# Reading the interface between a minibinder and Stabilin-1

The starting design is a helical minibinder of 93 residues that lays its third and fourth helices across strands and loops of its target, a FAS1 domain of mouse Stabilin-1. All structures and binding changes here come from computational prediction, not from measurement.

Target sequence: GPGLLQQLDSVPAFRLFGEQLKHHKLVAQIEAAKAYTIFVPTNHSLETQGNNSVLGIDTVRHHVILGEALSVEVLRKGGHRNSLLGPAHWLVFYNHSGQPEVNHMPLEGPLLEAPGSSLFGLSGIL

Starting binder sequence: NKELLKYVKKKLKKIKKEFGGLDEEDAKELLELAKNPKDEESFYKLFQMLHKIYDKVREKLEKEGKEEDAKKVRKMAQEIHKEIQKALAKNFR

Folding the sequences together gives this model.
Amino acid sequence: GPGLLQQLDSVPAFRLFGEQLKHHKLVAQIEAAKAYTIFVPTNHSLETQGNNSVLGIDTVRHHVILGEALSVEVLRKGGHRNSLLGPAHWLVFYNHSGQPEVNHMPLEGPLLEAPGSSLFGLSGIL
Amino acid sequence: NKELLKYVKKKLKKIKKEFGGLDEEDAKELLELAKNPKDEESFYKLFQMLHKIYDKVREKLEKEGKEEDAKKVRKMAQEIHKEIQKALAKNFR
């Protein structure tokens, strides 16, 4: 699919989390997948938590699904998926009056769906 | 197993005391599910019931104009979710 960094660079609100992905050297692994979905904490959400330090690699991995480029419609149907962190580290989807939530965290900001890649802004860190 | 149940019971009491809007039947069901979850289905039911409880409490708070309290209950739901996830991870290793 399209290059992950190119897509993240096209969305200013995703810059800080994009830096976390680069810092932990996860970009190549994600790009190697046929498809992926990333729930991207926005710059605003990261700044409001007052956290300017590097996130742990497991925290970052928790935001990633490999193998599927999920649509907002699929998220609204509910269910769960394994994250890159592992099979026991679920991302659980809820439809909150039409607004998707992941692990009780609303999607926020840009919602980008492309062939093989979905990038969804998130209101906080998972 | 008793650790998850004790944790969830403590958090539900806090939600009831601080925010109200806790449906007692939903609370009983969540506690029953938390006693000894052992498979994917039982853990998913736990997450679904947590969401149902959170959604009802949040909706009440928003209707009352208590947006800051609704944010607090969302954070509590996220904390409870993480604790359920820890229990799930122990079962699947």

Binder helix 3 runs from target W90 past V92 and Y94 to H96. Helix 4 returns alongside it, from target P106 past H104 and N103 to A88. Each trial mutates the parent, meaning the best design so far, and is compared with it.

## Around target W90 and N103

Trial 1. Does Y44M+F92I enhance predicted binding to the target?

Prediction: No, binding is essentially unaltered. Binder M44 lacks the tyrosine's hydrogen bond to the backbone of target G79 but still lies against G79, H80, W90 and V92. Binder I92 meets target A88 as the phenylalanine does. The preserved packing may be enough, and the starting design remains the parent.

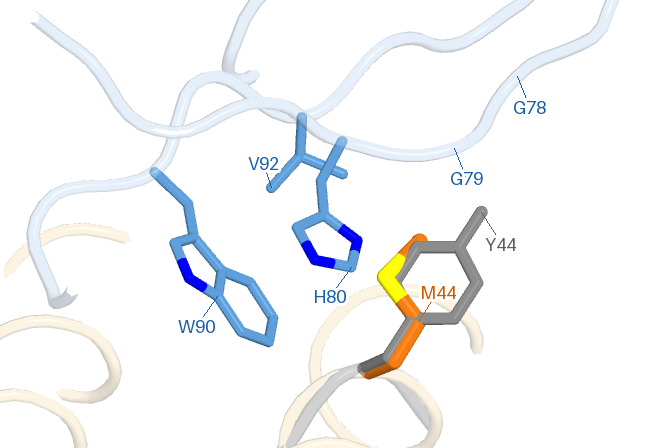
Binder Y44M beside target G79, H80, W90 and V92, with the old side chain gray, the new one orange and target residues blue. Only one of the repeated predictions is pictured each time, with dashes for its possible hydrogen bonds; the text goes by what most predictions agree on, which may be fewer bonds.

Trial 2. Does H81N+L88F leave the computed affinity intact?

Prediction: No, affinity drops. The shorter binder N81 stays against target N103 and H104 but gives up the histidine's contact with V92 and hydrogen bond to N103. The bulkier binder F88 still touches target A88 and W90, while binder F43 and Y44 part from target W90 and G79, respectively. Either mutation could be responsible, and neither is kept.

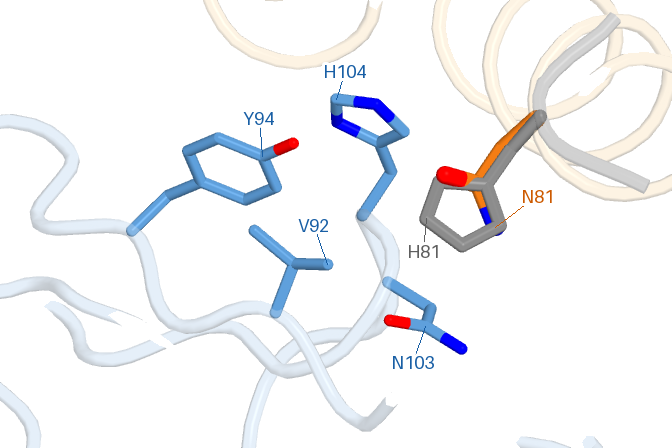
Binder H81N among target V92, Y94, N103 and H104.

## The stretch from target H96 to P106

Trial 3. If we swap in D55E+R74K, does the modelled binder hold on any differently?

Prediction: Yes, its hold weakens. Both charges are conserved, and binder E55 keeps the hydrogen bond to target H96. Binder K74, however, touches only target P106, without the arginine's salt bridge to E101 or hydrogen bond to the H104 backbone. Binder L50 and H51 also leave target H104, so even conservative mutations can disturb their neighbours. The parent stays.

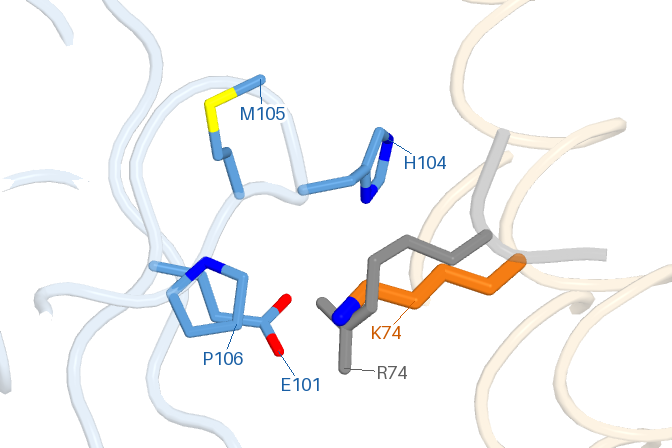
Binder R74K near target E101, H104 and P106.

Trial 4. Is H51L+R74Y expected to enhance binding?

Prediction: No, it greatly reduces binding. In the parent, binder H51 rests against target Y94 and H104, and binder R74 pairs with target E101. The variant cannot be placed reliably on the target, so its contacts offer no explanation, and the pair is dropped.

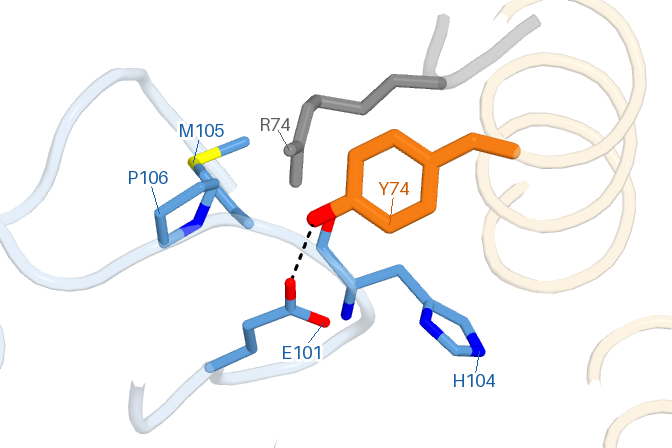
Binder R74Y with target E101, H104, M105 and P106.

## Along binder helix 3

Trial 5. Does predicted affinity stay intact with E40F+Y44F?

Prediction: Yes, it is about the same. Binder F40 leans on target W90 as the glutamate does. Binder F44 remains against target G79, H80 and W90, losing the V92 contact and the hydrogen bond to G79. As in trial 1, the tyrosine hydroxyl appears dispensable. The parent is unchanged.

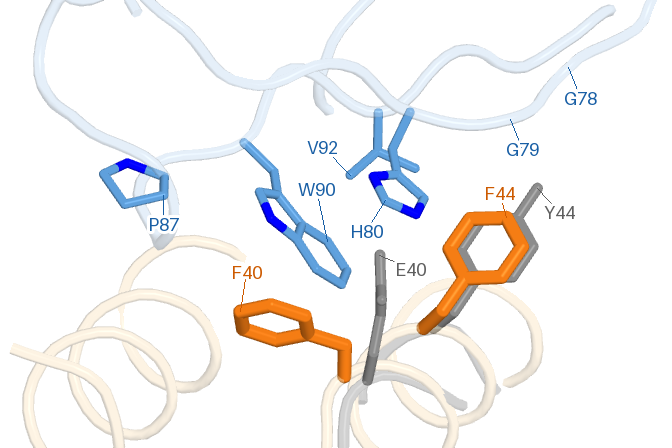
Binder E40F+Y44F around target G79, H80, P87 and W90.

Trial 6. With Y44Q+R58S, does the binder's computed grip change?

Prediction: Yes, it loosens. Binder Q44 hydrogen-bonds to target H80 and touches W90 but no longer covers G79 or V92. Binder S58 keeps a hydrogen bond to target H96 without the arginine's packing. Smaller side chains may cover too little surface, despite new contacts from binder Y54 to target H96 and E101. Neither mutation goes forward.

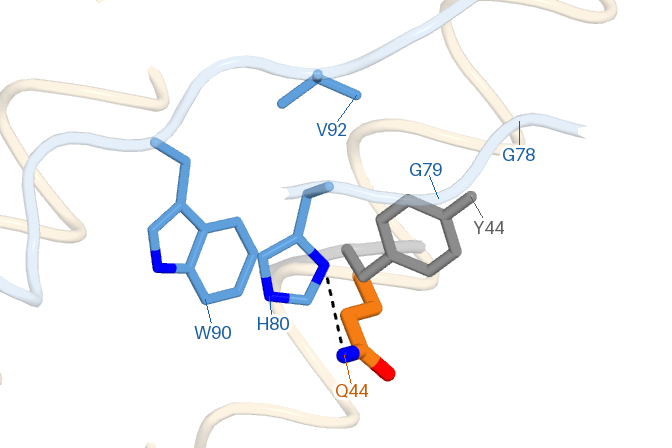
Binder Y44Q beside target G79, H80, W90 and V92.

## Charges facing target E101 and H96

Trial 7. Does R74K alone enhance modelled binding?

Prediction: No, binding is much as before. Binder K74 trades the arginine's contacts for packing against target M105 and a hydrogen bond to S123, while binder R58 takes up a salt bridge with target E101. This suggests that the loss in trial 3 comes from D55E or from the combination. The parent stands.

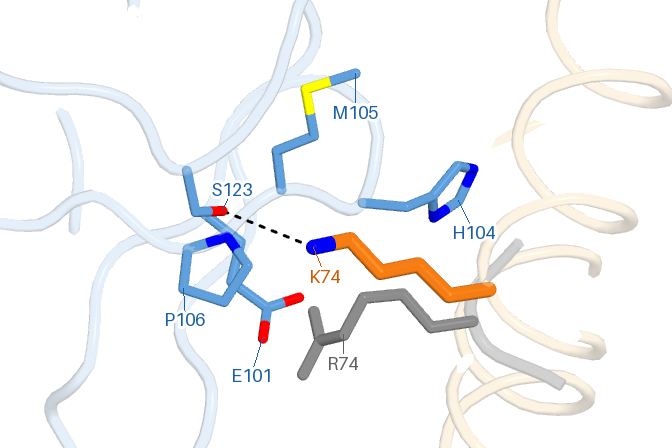
Binder R74K with target E101, M105, P106 and S123.

Trial 8. Does R58E leave the expected affinity where it is?

Prediction: No, affinity actually increases. Binder R58 lies against target H96 and hydrogen-bonds to it, whereas E58 only grazes it. The gain belongs to this single charge reversal, although the contacts do not explain it. R58E is carried into the new parent.

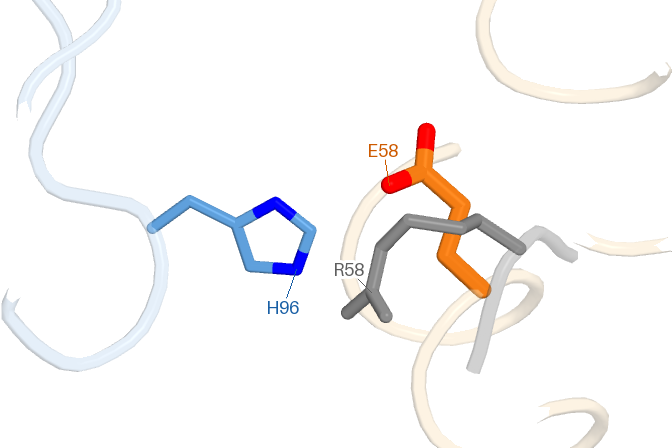
Binder R58E next to target H96.

## Along binder helix 4

Trial 9. If we introduce S42D+A89V, is the binder predicted to hold on differently?

Prediction: Yes, it holds on better. Binder A89 scarcely reaches target A88 and H89, and the larger valine settles against both. Binder position 42 makes no lasting target contact as serine or aspartate, and binder F43 eases off target W90. Fuller packing by valine is a plausible cause, but S42D could contribute indirectly. Both join R58E in the parent.

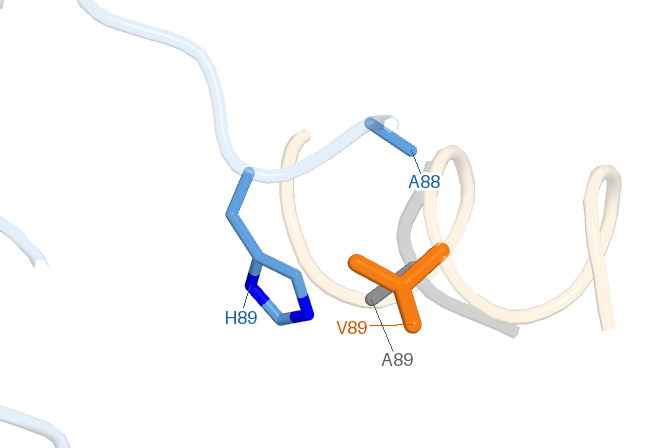
Binder A89V beside target A88 and H89.

Trial 10. Does H81Q strengthen computed binding?

Prediction: No, binding is about level. Binder Q81 hydrogen-bonds to target Y94, N103 and H104, where histidine bonds only to N103. It loses contact with target V92, and the backbone of binder F47 loses its bond to target Y94. These gains and losses may cancel, and the parent keeps H81.

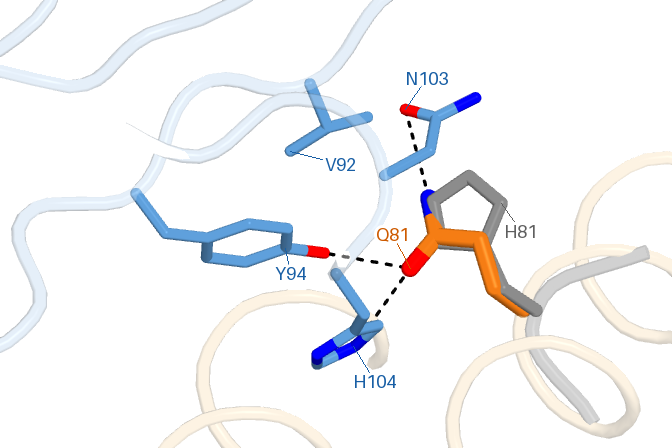
Binder H81Q among target V92, Y94, N103 and H104.

## Around target Y94 and H104

Trial 11. Does F43V+H51L leave modelled affinity intact?

Prediction: No, affinity falls sharply. Binder V43 loses the phenylalanine's faint contact with target W90. Binder L51 still meets target Y94 and H104, even adding a backbone hydrogen bond to H104. Elsewhere, binder Q48 gains contacts, but Y44 leaves target G79 and V92, and binder F47 leaves target W90, suggesting that helix 3 sits differently. Both large losses so far include H51L, though never alone. The pair is discarded.

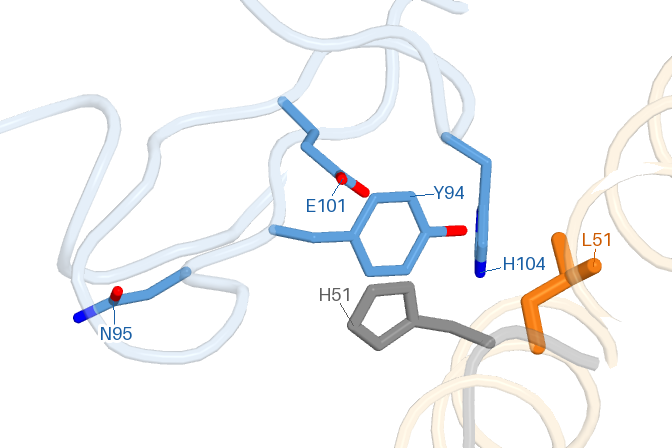
Binder H51L with target Y94, N95, E101 and H104.

Trial 12. Does swapping in E40Q+H81N alter the predicted hold?

Prediction: Not really; it is much the same. Binder Q40 keeps the contact with target W90. Binder N81 leaves target V92, still touches N103, and hydrogen-bonds to Y94 instead. Asparagine is tolerated here, which casts suspicion on L88F in trial 2, although the parents differ. Neither mutation is adopted.

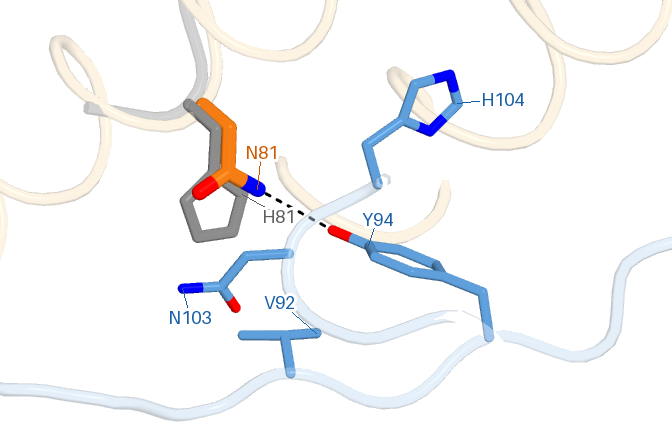
Binder H81N near target V92, Y94, N103 and H104.

Trial 13. Does H51Y+R74L enhance the expected binding?

Prediction: No, it reduces binding. Binder Y51 keeps contact with target Y94 and H104 and adds hydrogen bonds to H96 and the N95 backbone. Binder L74 touches target H104 but cannot make the arginine's salt bridge or hydrogen bond. Extra bonds at one position do not guarantee a gain, and the two effects cannot be separated here. The parent stays.

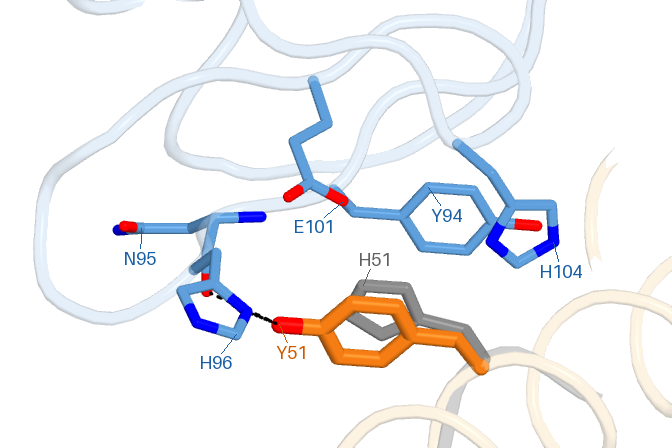
Binder H51Y among target Y94, N95, H96 and H104.

## Binder helix 1 and the rim at target P106

Trial 14. Does Y7Q preserve the computed affinity?

Prediction: Yes, affinity is essentially intact. Neither side chain at binder position 7 steadily touches the target. Around target H104, binder E58 gains a hydrogen bond, R74 loses one and H51 loses its packing, so such shifts need not change the outcome. The parent retains Y7.

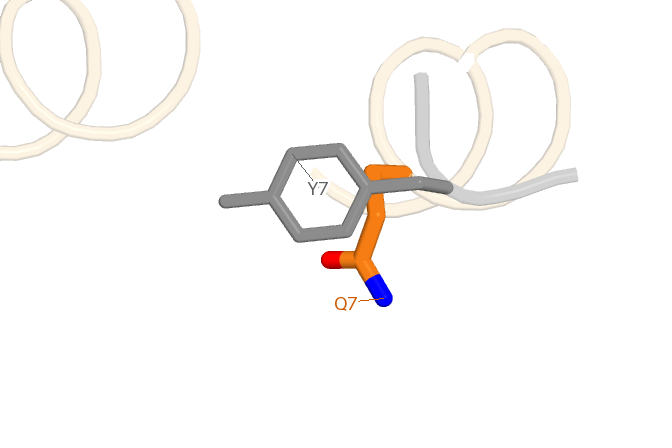
Binder Y7Q, with no target residue near enough to be drawn.

Trial 15. If we swap in I15L+R74M, does the modelled hold on the target change?

Prediction: Yes, the binder holds on better. Binder position 15 has no steady target contact before or after. Binder M74 keeps the packing against target P106 and sheds the arginine's polar bonds, while binder F43 regains target W90 and binder E58 hydrogen-bonds to target H104. A flexible, nonpolar methionine may suit the proline ring, or leucine may adjust the binder's own packing. Both mutations are kept.

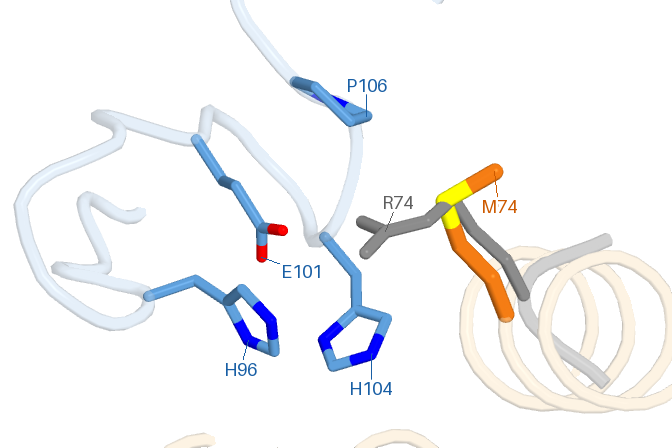
Binder R74M with target H96, E101, H104 and P106.

## The whole interface

The best design overall carries I15L+S42D+R58E+R74M+A89V. It is predicted to bind far better than the start, and its interface is modelled with confidence.

Final binder sequence: NKELLKYVKKKLKKLKKEFGGLDEEDAKELLELAKNPKDEEDFYKLFQMLHKIYDKVEEKLEKEGKEEDAKKVMKMAQEIHKEIQKALVKNFR

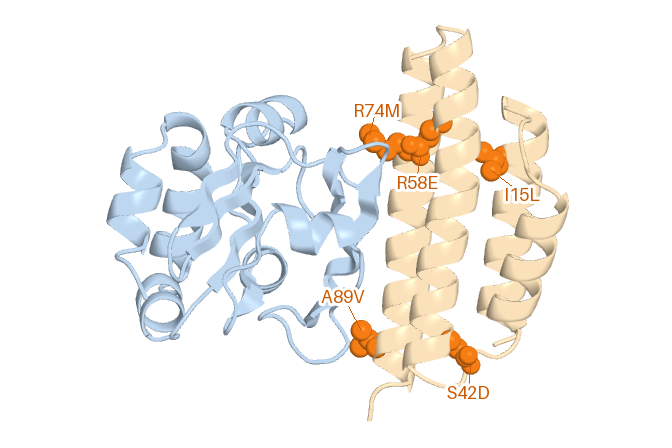
The whole final complex, with the target pale blue, the binder pale orange and side chains that differ from the start as orange spheres.

The predictions favor broad nonpolar cover over target W90 and V92, supplied by binder F43, Y44, F47 and L88. Methionine or phenylalanine also serves at binder position 44, whereas glutamine appears in a losing pair. Against target A88 and H89, binder V89 is favored, at least together with D42.

Around target Y94, N103 and H104, the predictions favor keeping binder H51, whose compact ring can both pack and hydrogen-bond. Every variant replacing it fares worse, although each carries a second mutation. Binder position 81 accepts several hydrogen-bonding side chains: histidine, glutamine and, in one setting, asparagine.

Near target H96 and P106, the predictions favor glutamate over arginine at binder position 58, and methionine at 74 alongside L15, so a salt bridge to target E101 appears optional. They counsel caution with binder D55E and L88F and, above all, avoiding combinations that put leucine at binder position 51.